Mutations in an antibody Fv modelled against a GCN5-like N-acetyltransferase

The target was a bacterial GCN5-like N-acetyltransferase, possibly one domain of a larger protein. Its site combined helices and loops, with aromatic side chains lying among exposed acidic ones.

Target sequence: MPDMLVKLYDLPDNGALLERLRGEGITVKRAMTGDKQAIVDFVGHHFTDSWRNECETAFSPLPVHCYIAVKEGSVIGFACHDVVMKNFFGPTGVLDDYRGLGIGKALLLECLSAMRQNGYGYAIIGWVEDALPFYEKCVGAIAIPDSFPGVFRDMIKLG

Starting Fv: VH: QVQLQQPGAELVKPGASVKLSCKASGYSILRGYMNWVKQRPGQGLEWIGNIDPEYDYTHYNEKFKNKATLTVDTSSSTAYMQLSSLTSDDSAVYYCANGPRDFTYWGQGTLVTVSA VL: DIVMTQAAPSVPVTPGESVSISCRSSKSLDRYRSPIKLYWFLQRPGQSPQLLIYRVSRRYSGVPDRFSGSGSGTAFTLRISRVEAEDVGVYYCLQELDGIATFGAGTKLELK

The two are predicted to dock like this:
Amino acid sequence: MPDMLVKLYDLPDNGALLERLRGEGITVKRAMTGDKQAIVDFVGHHFTDSWRNECETAFSPLPVHCYIAVKEGSVIGFACHDVVMKNFFGPTGVLDDYRGLGIGKALLLECLSAMRQNGYGYAIIGWVEDALPFYEKCVGAIAIPDSFPGVFRDMIKLG
Amino acid sequence: QVQLQQPGAELVKPGASVKLSCKASGYSILRGYMNWVKQRPGQGLEWIGNIDPEYDYTHYNEKFKNKATLTVDTSSSTAYMQLSSLTSDDSAVYYCANGPRDFTYWGQGTLVTVSA
Amino acid sequence: DIVMTQAAPSVPVTPGESVSISCRSSKSLDRYRSPIKLYWFLQRPGQSPQLLIYRVSRRYSGVPDRFSGSGSGTAFTLRISRVEAEDVGVYYCLQELDGIATFGAGTKLELK
């Protein structure tokens, strides 16, 4: 369950993917503060309480550190940055019924692009469980050796 | 119409190999992992392994690690499992499963019979 | 390797009764950052398995609301309220952790 390093100067372009998703009725956008409760409830209902807690933190700063995918007025995916720790990407998730459409990649690239625009040279993807191949293929992420439990050792359950 | 199509039966000799196919239609094979499952007559389900058709990454049950090889051809929407060095213990129905949640759609199964 | 145990190989039931089917894992399936991948399937005689429940408690589309799943850690339960004749068959749990999946041995639901 390593952390992974991303070179933000090597990010692929997201424009064509975003345009294709819009053609399929799917909008990827930064969350608005007024939608906080709906998004946080979506995350808690479909994913985990730990992700709900982290996602809620994304609504304290301006601009908001959360991106969402929306279809027909409903949230179908989310991704956050700078909520687990500074310079970290995550959590992120897409509803199972909408997997395989590139939504996860679009959310990832929007968050990482925002981090690059904020002045980061690199980003960390923390506690990568099953998704290591996804991050390697999408953004050329590199596993950090010996990174588990790493910075997460300070959590109550690990400390 | 959403469908996973598998051949109905394969008759093979001991020691040979067989390559089983599983073709997805009516949806994108990329919607989830392609899983393969074995069931001997009158017995339970046994997970063999899976392949991520988008990222070409595989996981195998240790029991089948040297028996099965999983591949996918996304251009033809077809997944394959090759079973090698066949013995009578390999006689079973082999299912593929795929789609959202990785186990949403199931093929009808291929009956493999290993007989001299 | 995680072992999934369905202690009851069969469960006799009268139509209209409620029944619970248990599944236990050899180690905790709890995940800090990801949902638990725990599934329930029904296999009717001569048919392929069909998905009933995913992520412990989520019903697949078209599955009647008399089916419900629950559990955490090492203990998981499929509950069937008001059993109907079409519910007979073998019920399997399946877990997936770190890409490796394991079925339970199955529990056959039989009408009395």
């Amino acid at each position: 369950m390593p952390d992974m390093l991303v070179k933000l100067y090597d990010l692929p372009d997201n424009g064509a993917l975003l345009e294709r998703l819009r053609g399929e009725g799917i909008t990827v956008k930064r969350a608005m503060t007024g939608d906080k409760q709906a998004i946080v409830d979506f995350v808690g209902h479909h994913f985990t309480d730990s992700w709900r807690n982290e996602c809620e933190t994304a609504f304290s700063p301006l601009p908001v550190h959360c991106y969402i995918a929306v279809k027909e007025g409903s949230v179908i995916g989310f991704a956050c940055h700078d909520v687990v720790m500074k310079n970290f990407f995550g959590p992120t998730g897409v509803l199972d019924d909408y997997r395989g459409l590139g939504i996860g990649k679009a959310l990832l690239l929007e968050c990482l692009s925002a981090m690059r625009q904020n002045g980061y040279g690199y980003a960390i993807i923390g506690w990568v469980e099953d998704a290591l191949p996804f991050y390697e293929k999408c953004v050329g992420a590199i596993a950090i050796p010996d990174s588990f439990p790493g910075v997460f050792r300070d959590m109550i359950k690990l400390g | 119409q959403v469908q996973l199509q598998q051949p109905g039966a394969e008759l093979v000799k001991p020691g040979a190999s067989v390559k089983l196919s599983c073709k997805a239609s009516g949806y994108s094979i990329l919607r989830g992992y392609m899983n393969w499952v074995k069931q001997r007559p009158g017995q339970g389900l046994e997970w063999i392994g899976n392949i991520d058709p988008e990222y070409d990454y595989t996981h195998y049950n240790e029991k089948f690690k040297n028996k099965a090889t999983l591949t996918v051809d996304t251009s033809s929407s077809t997944a394959y499992m090759q079973l090698s060095s066949l013995t009578s213990d390999d006689s079973a129905v082999y299912y593929c499963a795929n789609g959202p949640r990785d186990f949403t759609y199931w093929g009808q199964g291929t009956l493999v019979t290993v007989s001299a | 390797d995680i072992v999934m145990t369905q202690a009851a190989p069969s469960v006799p039931v009268t139509p209209g009764e409620s029944v619970s089917i248990s599944c236990r894992s050899s180690k905790s399936l709890d995940r800090y950052r990801s949902p638990i991948k725990l599934y329930w399937f029904l296999q009717r005689p001569g048919q392929s398995p069909q998905l009933l429940i995913y992520r412990v408690s989520r019903r697949y589309s078209g599955v009647p609301d008399r089916f419900s799943g629950s559990g955490s850690g090492t203990a998981f339960t499929l509950r069937i309220s008001r059993v109907e004749a079409e519910d007979v068959g073998v019920y399997y749990c399946l877990q997936e952790l770190d890409g490796i999946a394991t079925f339970g041995a199955g529990t056959k639901l039989e009408l009395k």

Binder residues carry the prefix H: for the heavy chain or L: for the light chain, numbered sequentially along each chain. Residues without a prefix belong to the target, so H45 is a target histidine. All structures and effects on binding came from computed predictions, and none was measured.

In the starting model, the heavy chain reached the loop from D96 to R99 and the helix from P133 to C138. The light chain lay against the stretch from H45 to E54 and the loop from W127 to D130. Each step was made on the parent sequence, meaning the best design up to that point.

Step 1. There was reason to expect that H:D102Q with L:Y32D would weaken binding. In the parent, L:Y32 in CDR-L1 lay against S50, W127 and M155 and hydrogen-bonded to S50 through the backbone, while H:D102 in CDR-H3 only grazed R99. The variant could not be placed reliably on the target, so its contacts were unknown. Replacing an aromatic ring with a small carboxylate beside tryptophan and methionine may have been costly, but the two mutations were not tested separately. Neither was kept.

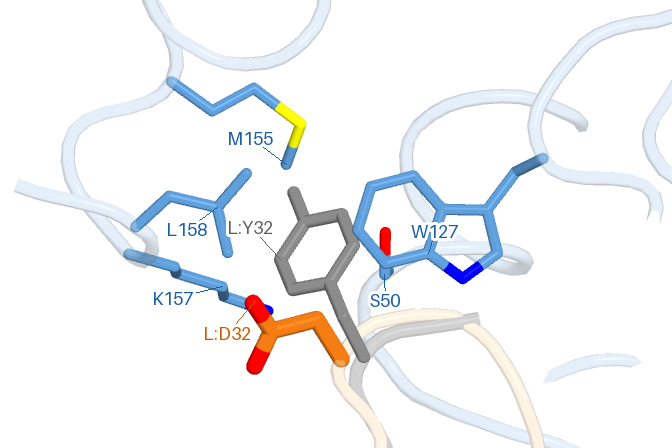
L:Y32D near S50, W127 and M155, with the old side chain gray, the new one orange and target residues blue. Here and below, any dashes link polar atoms that lie close in one sampled model; some don't hold up in repeat predictions, and the text doesn't count them.

Step 2. The L:K37G variant was predicted to bind less avidly than the parent sequence. The CDR-L1 lysine had formed a salt bridge with D130, and the glycine variant gave no dependable model of the complex. Glycine removed a positive charge from an acidic part of the site and may also have loosened the loop. The lysine stayed.

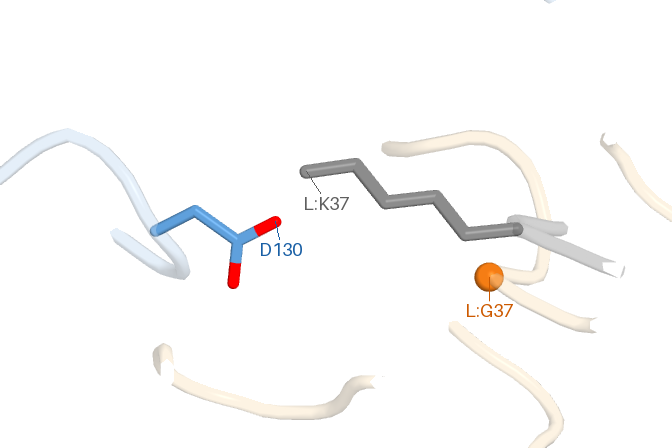
L:K37G beside D130.

Step 3. With the parent sequence as the baseline, L:R31D left predicted affinity about level. The CDR-L1 arginine had paired with E129 and D130. Aspartate gave up those salt bridges and sat near the like charge of E129, but it hydrogen-bonded to W127. Elsewhere, L:R33 gained contact with F152, and L:D98 was no longer close to D130. These changes may have offset the charge reversal, which was not carried forward.

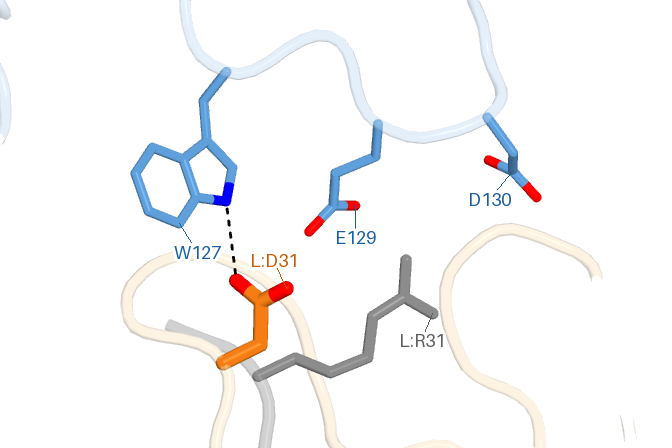
L:R31D with W127, E129 and D130.

Step 4. The computed effect of H:Y57R on binding was unfavorable. The CDR-H2 tyrosine had rested on P133, and with arginine the binding position became uncertain. Aromatic faces stack well on proline rings, and a flexible, charged chain was probably a poor substitute. The parent was unchanged.

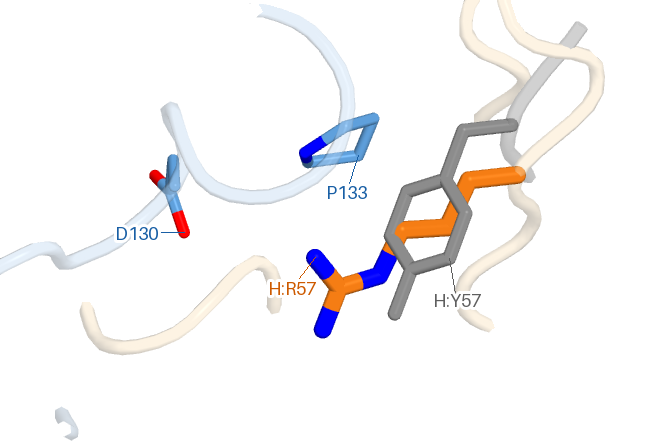
H:Y57R near P133 and D130.

Step 5. L:R58G was expected to make binding neither stronger nor weaker. The CDR-L2 arginine had hydrogen-bonded to the backbone of H45, whereas glycine held no consistent contact. H:L30 meanwhile settled against G100. The lost bond seemed to contribute little, or else was compensated, and the mutation was not adopted.

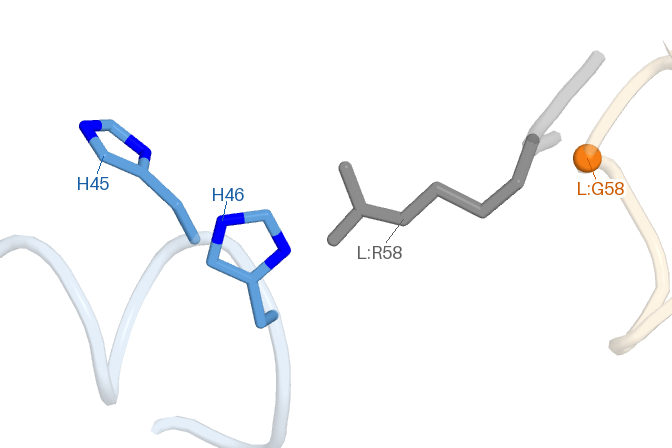
L:R58G near H45 and H46.

Step 6. The H:R31P variant was modelled as binding far less avidly than the parent sequence. This CDR-H1 arginine had hydrogen-bonded to the backbone of D97 and R99, and no trustworthy placement emerged without it. Proline cannot donate hydrogen bonds and restricts the main chain, so it may have both removed an anchor and distorted the loop. The arginine stayed.

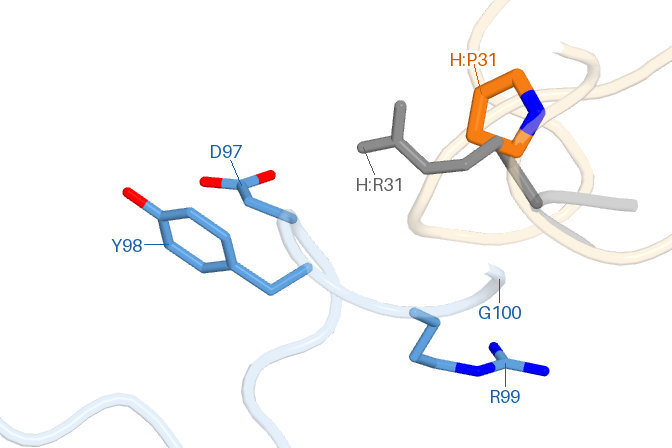
H:R31P beside the loop from D97 to G100.

Step 7. Relative to the parent, L:R33D with L:Y54W lowered predicted affinity. L:R33 in CDR-L1 had made a salt bridge with E54, lain against W127 and hydrogen-bonded to W51 through the backbone. The framework residue L:Y54 had only brushed D96. The variant's contacts could not be read with confidence. An aspartate facing E54 would be repelled, although the bulkier tryptophan could also have contributed. Both were dropped.

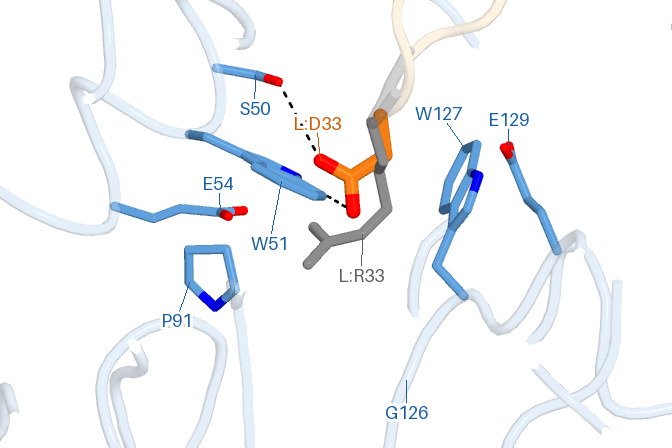
L:R33D among W51, E54 and W127.

Step 8. For L:P35I, the predicted effect on binding was favorable. The CDR-L1 proline had touched F47 and T48, while isoleucine touched only F47. L:R33 gained contact with F152, and L:D98 no longer sat near the like charge of D130. The bridge from L:R31 to D130 and the backbone bond from L:Y32 to S50 were lost. The contacts alone did not explain the gain, though a branched hydrocarbon suits a phenylalanine neighbor and removing proline may have let the loop settle differently. This variant became the parent sequence.

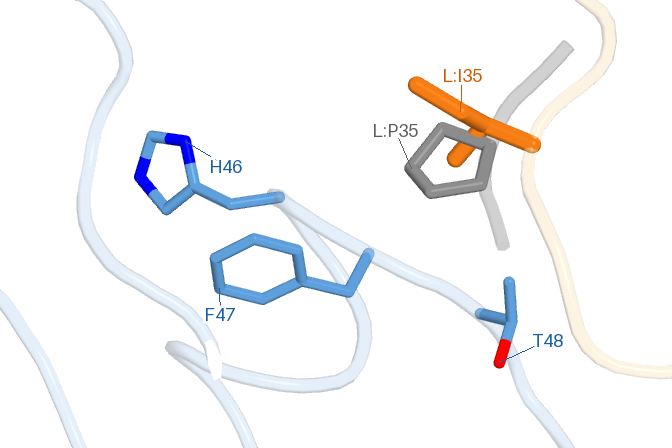
L:P35I against H46, F47 and T48.

Step 9. The models suggested that H:L30M with H:Y33E would leave binding essentially as it was. In CDR-H1, leucine had lain against G100, which methionine only skimmed. Tyrosine had marginal contact with R99 and D130, and glutamate kept only the marginal contact with R99. Neither new side chain engaged the target firmly, and neither was retained.

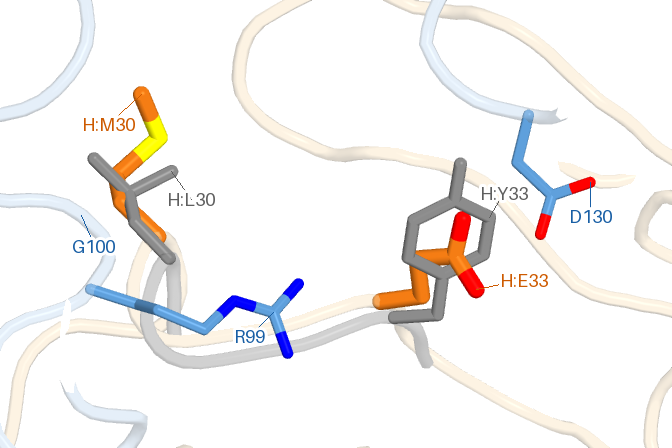
H:L30M and H:Y33E near R99, G100 and D130.

Step 10. The variant carrying H:Y57L and L:R33K was expected to bind much less avidly than the parent sequence. H:Y57 had covered P133, and L:R33 had engaged W51, E54, W127 and F152. No reliable complex was obtained. Leucine kept hydrophobicity without the ring, and lysine kept charge without the flat guanidinium group. Either loss could have mattered, and both mutations were set aside.

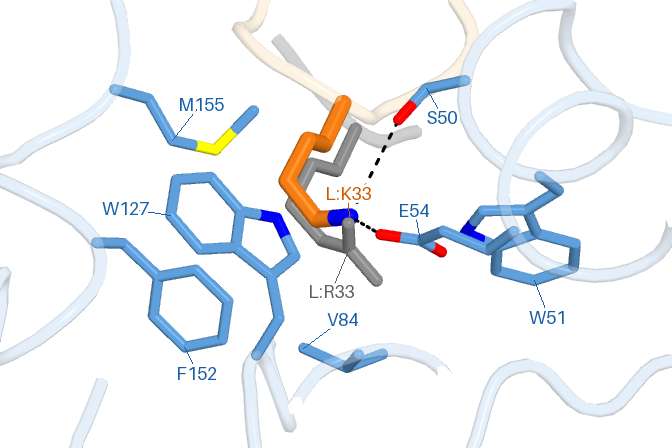
L:R33K near W51, E54, W127 and F152.

Step 11. Against the parent baseline, H:Y33R raised predicted affinity by a large margin. Tyrosine had hardly reached R99 or D130, but arginine formed a salt bridge with D130. The bridges from L:K37 to D130 and from H:D102 to R99 disappeared. Since glutamate had brought no gain here in step 9, a long, positive side chain appeared to be what suited D130, perhaps serving it better than L:K37 had. The mutation joined L:P35I in the parent sequence.

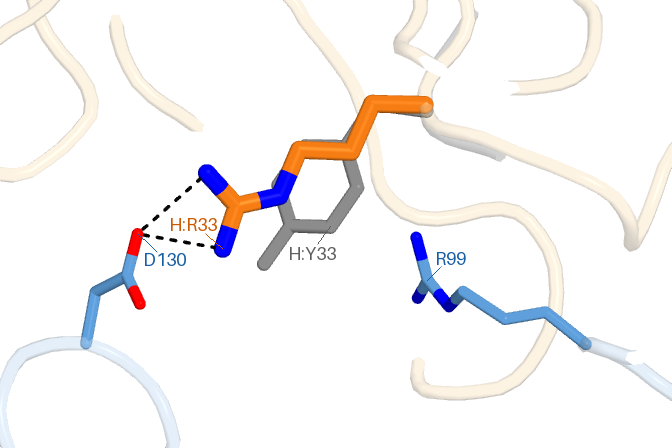
H:Y33R with R99 and D130.

Step 12. H:Y57F with L:S34Y had a favorable computed effect on binding. Phenylalanine kept the contact with P133, suggesting that the tyrosine hydroxyl was dispensable. In CDR-L1, serine had hydrogen-bonded to E129, whereas tyrosine lay against W51 and E129 and bonded to the backbone of W127. L:Y32 gained contact with S50 as L:R33 lost it, L:G99 made a backbone hydrogen bond to D130, and L:D98 came near the like charge of E129. The larger ring offered a plausible explanation, but the credit could not be divided. Both mutations were carried forward.

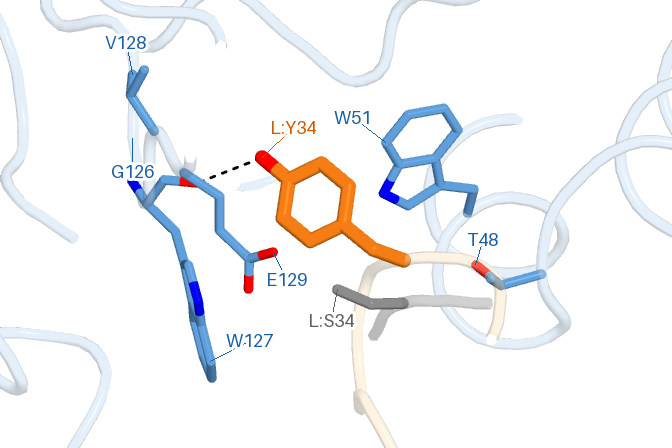
L:S34Y among W51, W127 and E129.

Step 13. There was reason to expect much weaker binding from H:R33K with L:R33L. The heavy-chain lysine scarcely reached D130, which paired with L:K37 again. The light-chain leucine kept the backbone bond to W51 and the contact with W127, but lost the packing against W51 and the salt bridge with E54. H:R31 also lost its packing against R99. New contacts from H:E54 to G100 and from L:Y34 to V128 evidently did not compensate. With both arginines changed together, neither could be blamed alone, and the parent stood.

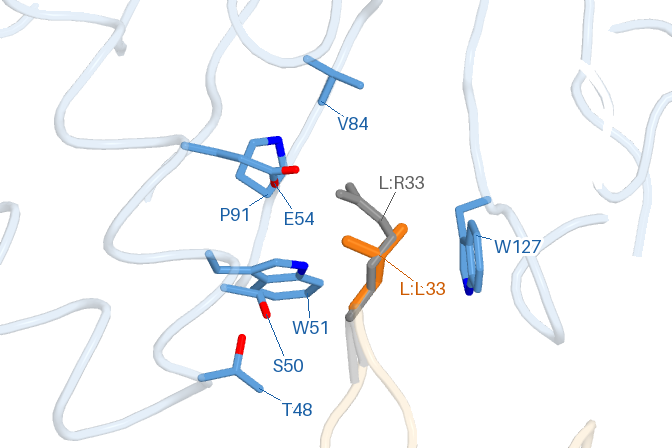
L:R33L near W51, E54 and W127.

Step 14. The variant with H:R31Y and L:Y34S was predicted to bind far less avidly than the parent sequence. The heavy-chain tyrosine still touched R99 but lost the contact with D97 and the hydrogen bonds to the target backbone. The restored serine hydrogen-bonded to W127 and E129 without covering W51. The bond from L:G99 to D130 went too, as did the like-charge approach of L:D98 to E129. The result agreed with steps 6 and 12 without isolating either position, and neither mutation was kept.

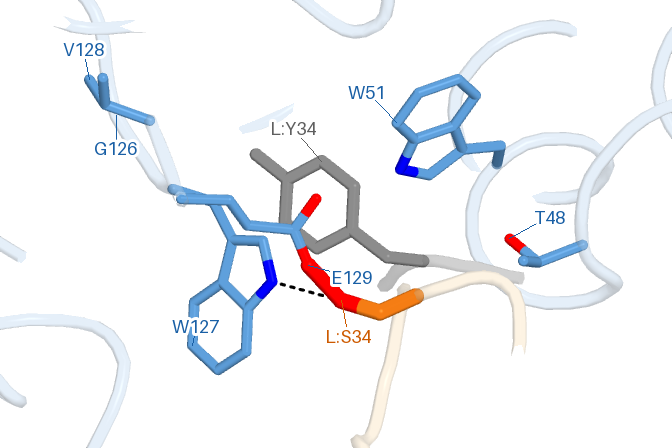
L:Y34S near W51, W127 and E129.

Step 15. Compared with the parent, L:R33N sharply lowered predicted affinity. Asparagine hydrogen-bonded to T48 and W51 and touched S50 and W51, but no longer reached E54 or W127. The neighboring L:Y34 also lost its contacts with W51, W127 and E129. This single mutation suggested that arginine both supplied its own interactions and held the adjacent ring in place. Its length, charge and flat end together would explain why aspartate, lysine and leucine also appeared only in poorer variants. The arginine stayed.

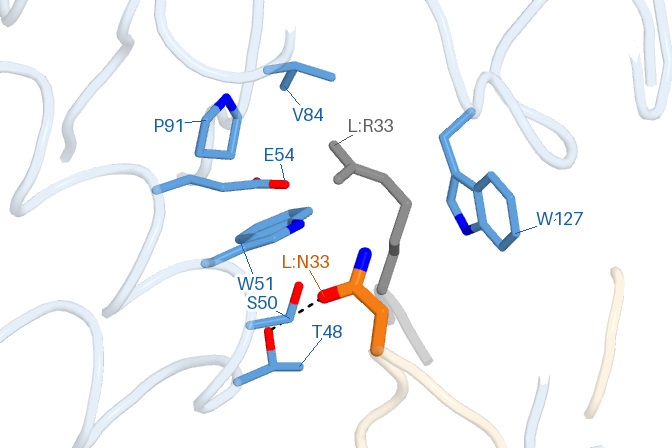
L:R33N among T48, S50, W51 and E54.

Step 16. The predicted effect of H:E54H on binding was strongly unfavorable. Glutamate and histidine at this CDR-H2 position both only grazed G100 and G102, so the direct contacts did not account for it. Elsewhere, H:R31 lost its packing against D97 and R99, H:Y55 left K137, and H:R33 came near the like charge of R99. H:P100 gained a backbone bond to R99, and L:K37 paired with D130. The glutamate may have helped to position the nearby arginines, and it was retained.

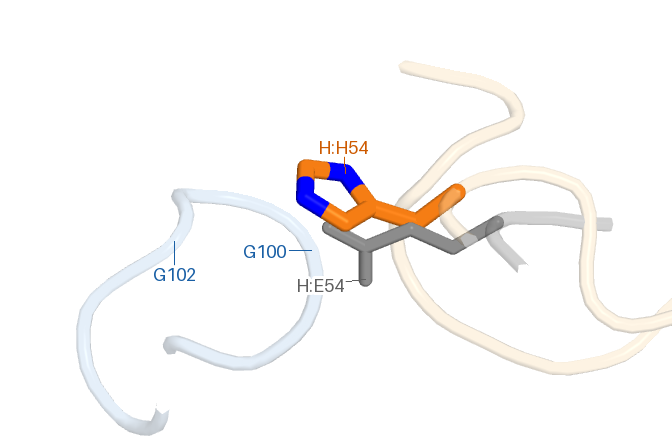
H:E54H near G100 and G102.

The best design overall was the one from step 12, carrying H:Y33R, H:Y57F, L:S34Y and L:P35I. Its interface was modelled with confidence, and it was predicted to bind far better than the starting Fv.

Final Fv: VH: QVQLQQPGAELVKPGASVKLSCKASGYSILRGRMNWVKQRPGQGLEWIGNIDPEYDFTHYNEKFKNKATLTVDTSSSTAYMQLSSLTSDDSAVYYCANGPRDFTYWGQGTLVTVSA VL: DIVMTQAAPSVPVTPGESVSISCRSSKSLDRYRYIIKLYWFLQRPGQSPQLLIYRVSRRYSGVPDRFSGSGSGTAFTLRISRVEAEDVGVYYCLQELDGIATFGAGTKLELK

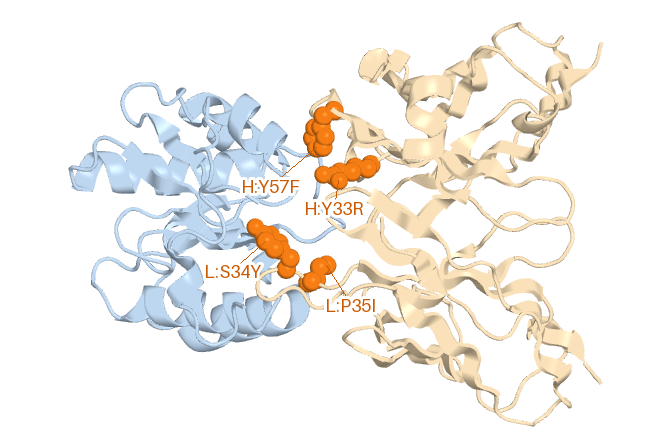
The whole final complex, with the target pale blue, the binder pale orange and the side chains that differ from the start as orange spheres.

The predictions favored a binder with arginine at three positions: H:R31 against the backbone of D97 and R99, H:R33 paired with D130, and L:R33 spanning W51, W127 and E54. Around these, they favored an aromatic ring on P133, as with H:F57, and isoleucine at L:35 against F47. Tyrosine at L:34 beside W51 also appeared useful, although it was only changed alongside other mutations. H:Y55 on the helix around K137, H:R101 at D96 and D97, and L:R55 along H45 to F47 contributed further contacts but were never varied.

The models argued against replacing those three arginines, and even lysine substitutions appeared only in much poorer variants. They also disfavored losing the ring at H:57, putting glycine at L:37 or putting histidine at H:54, and cast doubt on aspartate at L:32. L:R31 and L:R58 each tolerated the one substitution tried. Overall, the predictions favored positive charge placed precisely at D130 and E54, supported by close packing on the target's aromatic and proline rings.